# Side-chain requirements at the surface of a HicB-like antitoxin

A tyrosine on a β-strand is the landmark of this binding site, an aromatic ring beside a helix rich in acidic residues. The target is a HicB-like antitoxin domain-containing protein from Pseudomonadota, and the design is a 72-residue minibinder.

Target sequence: MYDYAIRFEQDSAPGVAVFCRDLPELNSYGDDRDHAVSEALDAIETALSVYVDQRRAIPPATAPQDGEHVVHLPVVIVAKIALWNSMIERGMKKADLCRLLGVHQAQGDRLVDFLHTSKIEQLEAALAALGKRLYVLVEVA

Starting binder sequence: QDEAFRRWLKKNWERIAEILLNLPSLPFEGPEELRKIMSEEEFAEAANSLVKEKGYSYSKAIYFIFKALSRR

In silico complex, binder last:
């Protein structure tokens, strides 16, 4: 589960600090709560990028606590998390992924780059090459 | 807006730097070495410029400044 919960802290001054219990690496600020919420996805993607840079597994989201705001991640981002964690599980580096898929380094790098767009079918194919299968559920929001 | 962001950055500087200094290839090992390269005020100014001119979120602006420093 990768619907991370964020919490807000506000001093006596204007502005809102944002924290994520499950992603301590999240560093975010908003001018107010609405602005902070509007930037929350970018903040999470930025924090996830730190895990990739450090070659660490991305932790799952835990159940939200009272007062927290749940951020729903796009399916493409969830697929990238799954791909990255599958690589970490196997001790696989990006170059190994590129060789497995028969793609150039830049193409493979983008599949686990949280700050660039990727096509879902490419992520599905990469996960399949690692023995993983994606299922998509659509529910009432 | 600018003043609130600068205040937030100063309050959180050491935590932010400690998290982001764990990035590979950075040329320094702690907040004090980082201050020799770029002051907190210079950092805030660069981040605000990225937000205002490029449309970045504050998180992304801070991350990219650290990534730019890591390529030295």
């Amino acid at each position: 589960m990768y619907d991370y919960a964020i919490r807000f802290e506000q001093d006596s001054a204007p502005g809102v600090a944002v924290f994520c219990r499950d992603l301590p690496e999240l560093n975010s600020y908003g001018d107010d709560r609405d602005h902070a919420v509007s930037e929350a996805l970018d903040a999470i993607e930025t924090a996830l990028s730190v895990y990739v840079d450090q070659r660490r597994a991305i932790p799952p989201a835990t159940a939200p606590q009272d007062g927290e705001h749940v951020v729903h991640l796009p399916v493409v981002i969830v697929a990238k998390i799954a791909l990255w964690n599958s690589m970490i599980e196997r001790g696989m580096k990006k170059a190994d992924l590129c060789r497995l898929l028969g793609v150039h380094q830049a193409q493979g790098d983008r599949l686990v780059d949280f700050l660039h767009t990727s096509k879902i079918e490419q992520l599905e194919a990469a996960l399949a090459a690692l023995g993983k299968r994606l299922y998509v559920l659509v529910e009432v929001a | 807006q600018d003043e609130a962001f600068r205040r937030w950055l100063k309050k959180n500087w050491e935590r932010i730097a400690e998290i982001l200094l764990n990035l590979p290839s950075l040329p320094f090992e702690g907040p004090e070495e980082l201050r020799k390269i770029m002051s907190e005020e210079e950092f805030a100014e660069a981040a605000n410029s990225l937000v205002k001119e490029k449309g970045y979120s504050y998180s992304k602006a801070i991350y990219f400044i650290f990534k730019a420093l890591s390529r030295r």

Helix 1 of the binder lays Phe5 and Trp8 against that tyrosine, target Tyr29, while binder helix 4 follows the target helix from His35 to Asp53. Each step edits the template, meaning the best design so far. All structures and effects on binding are computed rather than measured, and may be mistaken.

## Helix 1, its following loop and the start of helix 4

The first step changes binder Ile16 to Met in helix 1 and Leu26 to Ser in the following loop. As long as both edits are included, the binder is predicted to outbind the starting design by a wide margin. Met16 rests against target Asn27 as isoleucine did, and position 26 has no lasting target contact in either form. Elsewhere, binder Ile19 gains a backbone hydrogen bond to target Gln54, and binder Leu20 and Tyr58 reach target Val50 and Gly30, respectively, while binder Ser59 loses its hydrogen bonds to target Asn27 and Ser28. The binder may be settling differently, but neither edit can be credited alone. Both enter the template.

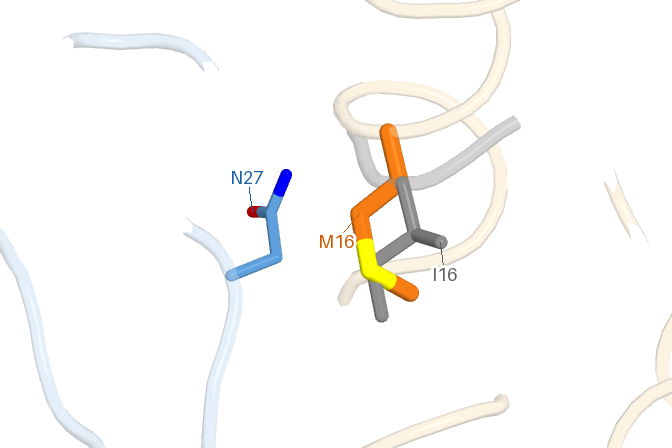
Binder Ile16 to Met beside target Asn27, with the old side chain in gray, the new one in orange and the target in blue. In every panel, a dashed line is a polar contact in that particular model; a bond that most other predictions lack is treated as absent in the text.

Binder Ser59 to Arg, in helix 4, is computed against the template, and the outcome is strongly negative for binding. The template's serine hydrogen-bonds to target Asp42 and sits against target Ala43. With arginine, the binder has no reliable placement on the target. A positive charge might seem suited to an acidic helix, but there is probably too little room for so long a side chain.

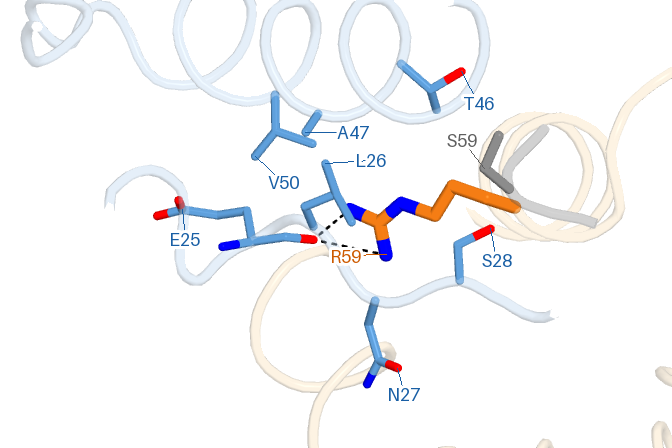
Binder Ser59 to Arg, with target Glu25, Leu26, Asn27, Ser28, Thr46, Ala47 and Val50.

With binder Trp8 to Val and Ser59 to Ile, predicted affinity falls steeply. In the template, Trp8 covers target Ala17 and Tyr29; the edited complex is too uncertain to describe. Valine offers much less surface than tryptophan, and isoleucine lacks the hydroxyl that bonds to target Asp42, so either edit could be responsible.

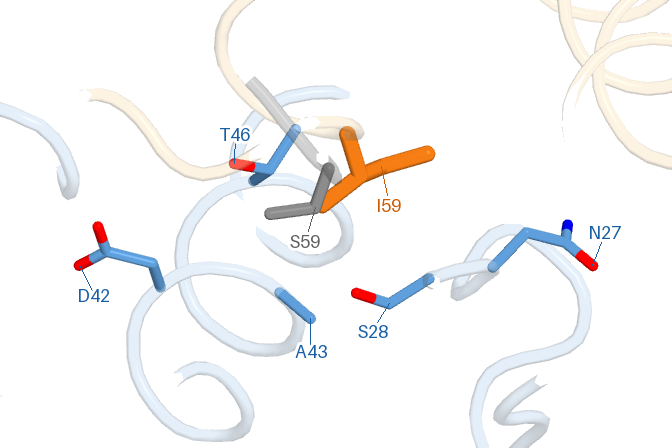
Binder Ser59 to Ile, with target Asn27, Ser28, Asp42, Ala43 and Thr46.

Binder Lys11 to Phe, in helix 1, greatly weakens modelled binding. Lysine forms a salt bridge with target Asp11, whereas phenylalanine finds no steady partner. New contacts elsewhere, including binder Arg7 against target Ala13, do not compensate. This acidic loop appears to prefer an opposing charge to a nonpolar ring.

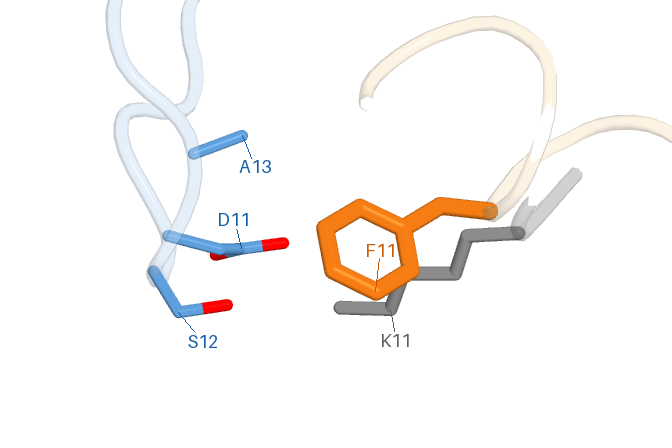
Binder Lys11 to Phe, near target Asp11, Ser12 and Ala13.

Together, binder Met16 to Thr and Ser59 to Ala are expected to leave the binder holding the target far less tightly. Thr16 hydrogen-bonds to target Asn27, while Ala59 stays against target Ala43 but cannot bond to Asp42. The contacts that the first step added with target Gln54, Val50 and Gly30 also disappear. The missing serine hydroxyl is a plausible cost, though it cannot be separated from the loss of methionine.

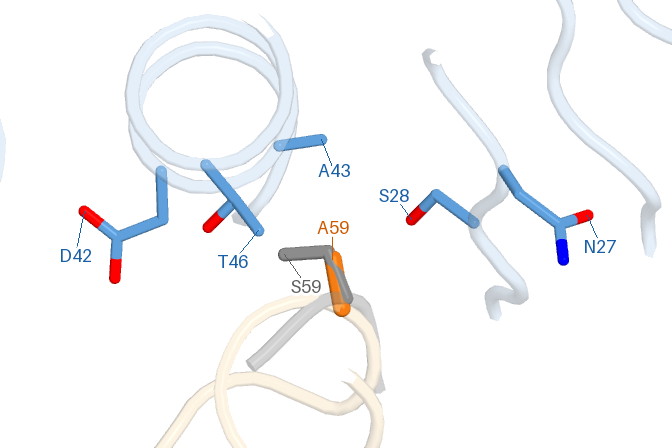
Binder Ser59 to Ala, with target Asn27, Ser28, Asp42, Ala43 and Thr46.

## The acidic helix and the neighbouring loop

If binder Leu23 to Gly and Ser57 to Asp are introduced, both in loops, the predicted verdict is severe impairment. In the template, Leu23 only grazes target Gln54, while Ser57 lies against target Glu39 and hydrogen-bonds to Asp42. No dependable arrangement emerges for the variant. Aspartate could be repelled by those acidic neighbours, and glycine could loosen its loop.

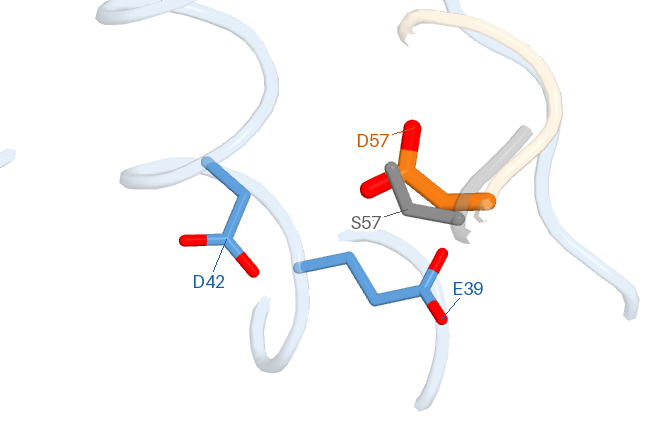
Binder Ser57 to Asp, beside target Glu39 and Asp42.

As long as it carries Phe5 to Asp and Ile19 to Leu, both in helix 1, the binder is predicted to fall far short of the template. Phe5 normally meets target Tyr29, and Ile19 touches target Glu25 besides making its backbone bond to Gln54. The variant cannot be placed with confidence. Trading an aromatic ring for a charge is the more drastic chemistry, but the leucine may also contribute.

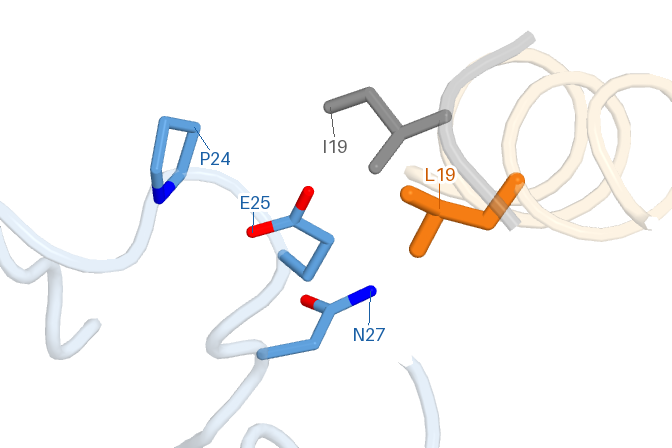
Binder Ile19 to Leu, with target Pro24, Glu25 and Asn27.

For binder Tyr63 to Glu, in helix 4, the computed comparison with the template is heavily negative. The tyrosine spreads over target Thr46, Ser49, Val50 and Leu115 and hydrogen-bonds to Asp53. Glutamate yields no trustworthy model of the complex, presumably because it removes that broad packing and brings a negative charge near the target's aspartate.

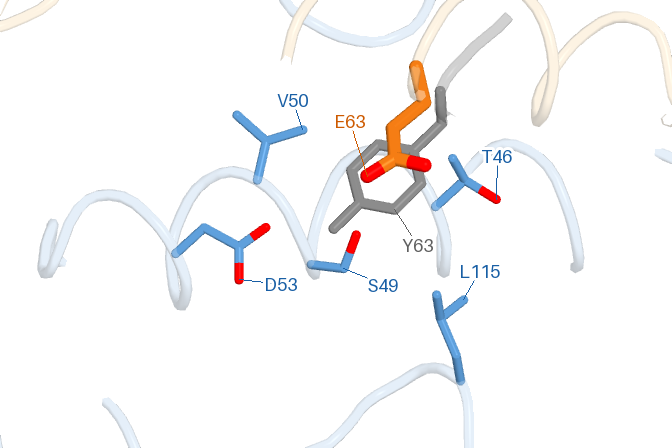
Binder Tyr63 to Glu, among target Thr46, Ser49, Val50, Asp53 and Leu115.

With binder Met16 to Leu and the loop edit Asn22 to Ser, predicted affinity falls. Leu16 still touches target Asn27, and Ser22 hydrogen-bonds to target Gln54, which the asparagine only brushed. However, binder Ile19 loses its backbone bond to that same glutamine, and binder Leu20 and Tyr58 leave target Val50 and Gly30. A new local hydrogen bond evidently need not improve the whole interface.

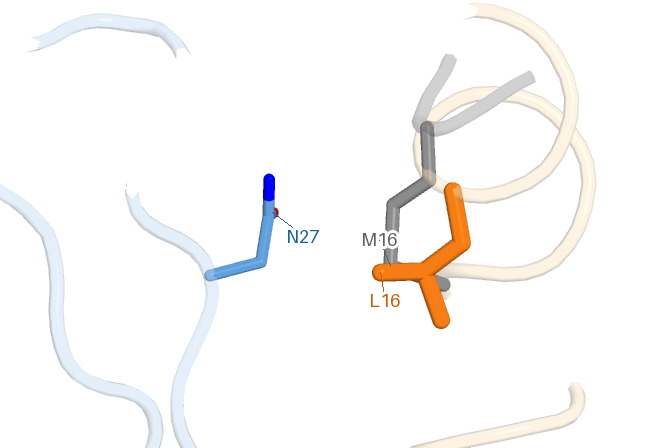
Binder Met16 to Leu, beside target Asn27.

## The strand face and the length of helix 4

Binder Ala4 to Met in helix 1, combined with Lys67 to Asn in helix 4, sharply weakens predicted binding. Ala4 sits just within reach of target Ser12, Pro14 and Tyr29, and Lys67 forms a salt bridge with target Asp53. The variant's position on the target is unresolved. Methionine may crowd the site, and neutral asparagine cannot replace the charge pair.

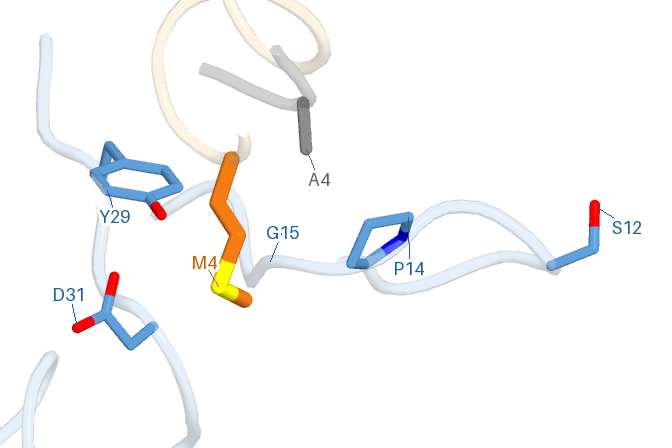
Binder Ala4 to Met, with target Ser12, Pro14, Gly15, Tyr29 and Asp31.

Binder Gln1 to Arg and Trp8 to Thr probably leave the complex much weaker, according to the prediction. The terminal glutamine lies against target Asp31, whereas arginine merely skims target Tyr29. Thr8 still reaches target Ala17 and Tyr29, but binder Arg15 loses its hydrogen bond to target Asn27. Threonine may cover the same partners less fully, although the paired edits leave the cause open.

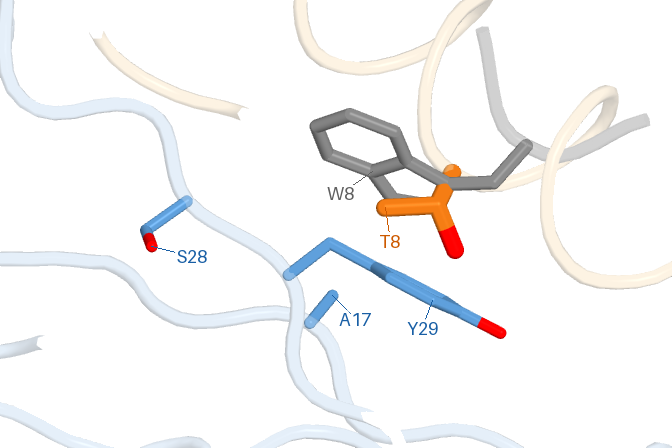
Binder Trp8 to Thr, with target Ala17, Ser28 and Tyr29.

If binder Ala4 to Val is introduced alone, the computed verdict is a large impairment. Valine makes firmer contact than alanine, meeting target Pro14, Gly15 and Tyr29, and binder Arg7 gains a salt bridge with target Asp11. Farther away, binder Pro24, Ser57 and Tyr58 lose their packing against target Gln54, Glu39 and Gly30, respectively. These exchanges do not clearly explain the result, though extra bulk here may shift the binder as a whole.

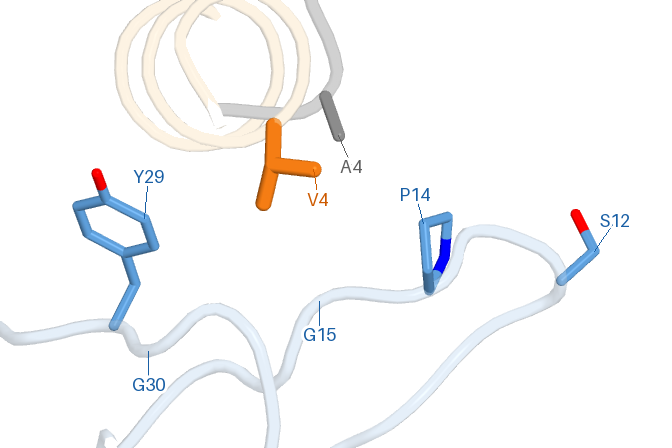
Binder Ala4 to Val, with target Ser12, Pro14, Gly15, Tyr29 and Gly30.

As long as Met16 to Ser and Lys60 to His are included, the binder is expected to underperform the template badly. Lys60, in helix 4, ordinarily forms a salt bridge with target Asp42. The variant has no well-defined bound position. Histidine, shorter and mostly neutral, is probably a poor partner for the aspartate, while serine offers target Asn27 less packing surface than methionine.

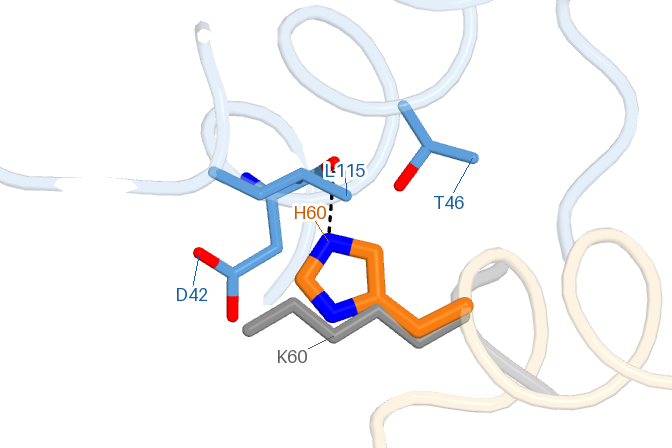
Binder Lys60 to His, with target Asp42, Thr46 and Leu115.

Binder Ile62 to Phe, also in helix 4, is computed against the template and comes out strongly negative for binding. Both side chains make only glancing contact with target Asn27, so the local contacts explain little. Elsewhere, binder Tyr58 loses its contact with target Gly30 and its hydrogen bond to Asp31, and binder Ile19 loses its bond to target Gln54. The larger ring may disturb the binder's own packing.

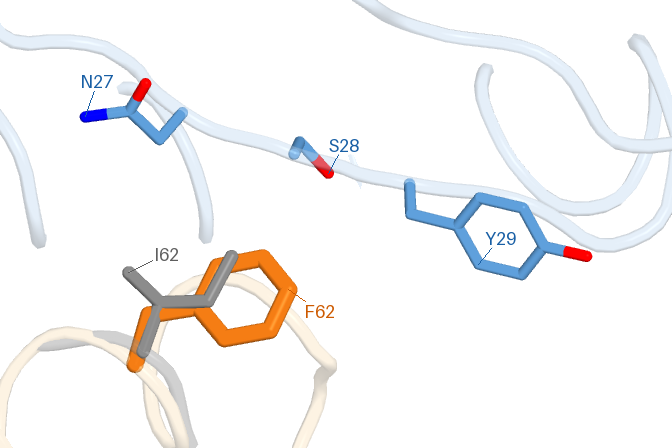
Binder Ile62 to Phe, near target Asn27, Ser28 and Tyr29.

## Around target Asn27 and Tyr29

With binder Ile19 to Gln, predicted affinity rises. Glutamine keeps the contact with target Glu25 and the backbone bond to Gln54, and adds hydrogen bonds to target Asn27 and the backbone of target Pro24. Its amide seems to satisfy polar groups on this loop that a hydrocarbon side chain cannot, without costing contacts elsewhere. The edit joins Met16 and Ser26 in the template.

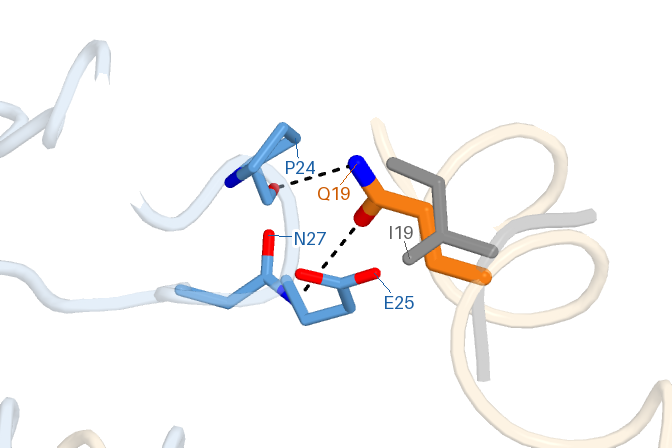
Binder Ile19 to Gln, with target Pro24, Glu25 and Asn27.

Binder Trp8 to Met greatly weakens modelled binding relative to the new template. Methionine retains target Tyr29 but no longer reaches Ala17. Binder Gln19 also loses its bond to target Asn27, and binder Tyr58 its hold on target Gly30 and Glu39. Because this edit is made alone, it suggests that the broad, rigid indole matters beyond simply being hydrophobic.

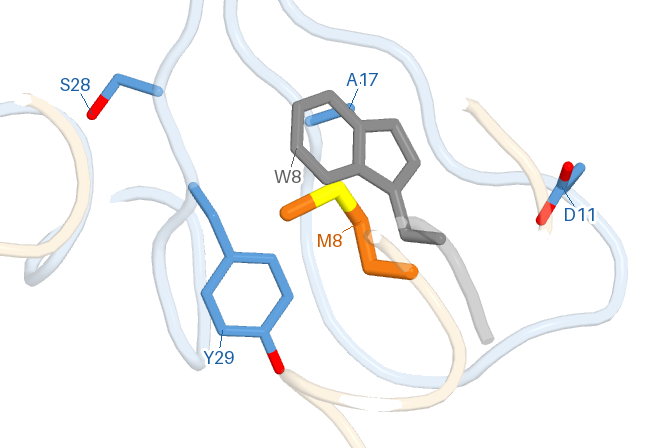
Binder Trp8 to Met, with target Asp11, Ala17, Ser28 and Tyr29.

If binder Tyr58 to Leu is introduced in helix 4, the prediction is a major impairment. Tyrosine lies across target Tyr29, Gly30, Asp31 and His35, with a hydrogen bond to Asp31 and a backbone bond to Glu39. Of these partners, leucine keeps only Tyr29. Binder Gln1 also leaves target Asp31, and binder Gln19 loses its bond to target Asn27. Leucine apparently lacks the reach and polar tip that suit this position.

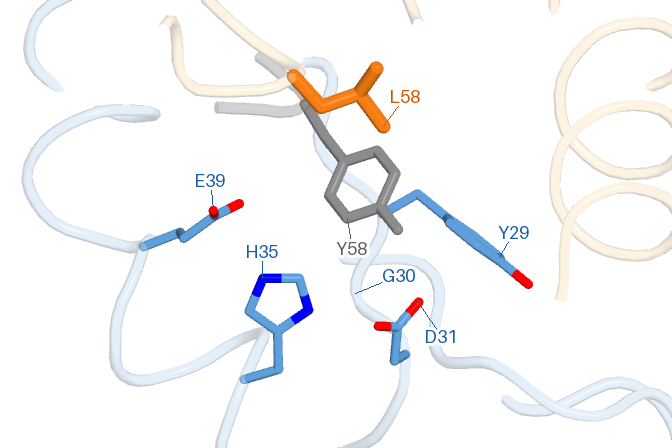
Binder Tyr58 to Leu, with target Tyr29, Gly30, Asp31, His35 and Glu39.

## The interface as a whole

The best design carries Ile16 to Met, Ile19 to Gln and Leu26 to Ser. It is predicted to bind far better than the starting design, and its interface is modelled with confidence.

Final binder sequence: QDEAFRRWLKKNWERMAEQLLNLPSSPFEGPEELRKIMSEEEFAEAANSLVKEKGYSYSKAIYFIFKALSRR

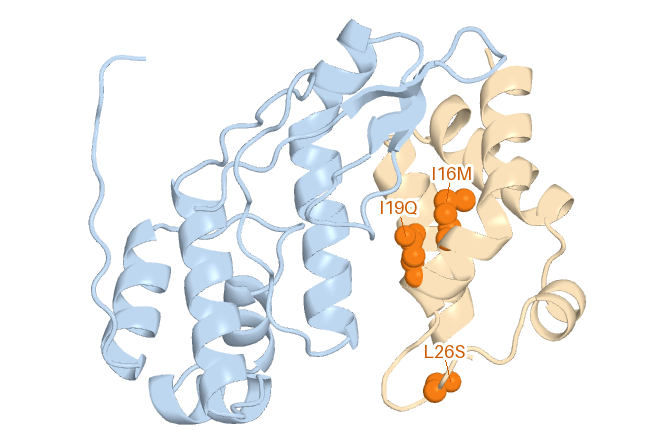
The whole final complex, with the target in pale blue, the binder in pale orange and the side chains that differ from the start as orange spheres.

The predictions favor a binder built around large aromatic side chains: Trp8 over target Ala17 and Tyr29, Tyr58 spanning target Tyr29 and His35, and Tyr63 against the target helix near Val50 and Asp53. Around them, they favor positive or hydrogen-bonding partners for the target's acids. Binder Lys11, opposite target Asp11, has the most direct support; binder Ser57, Lys60 and Lys67 fit the pattern but were changed only alongside other residues.

At the target loop from Pro24 to Asn27, the predicted preference is for glutamine at binder position 19, while binder Met16 and Ser26 are supported as a pair. Binder positions 4 and 59 fare best kept small, as alanine and serine. The predictions argue against added bulk at those positions or at binder Ile62, against acidic side chains facing the acidic helix, and against replacing the aromatic contacts with smaller groups.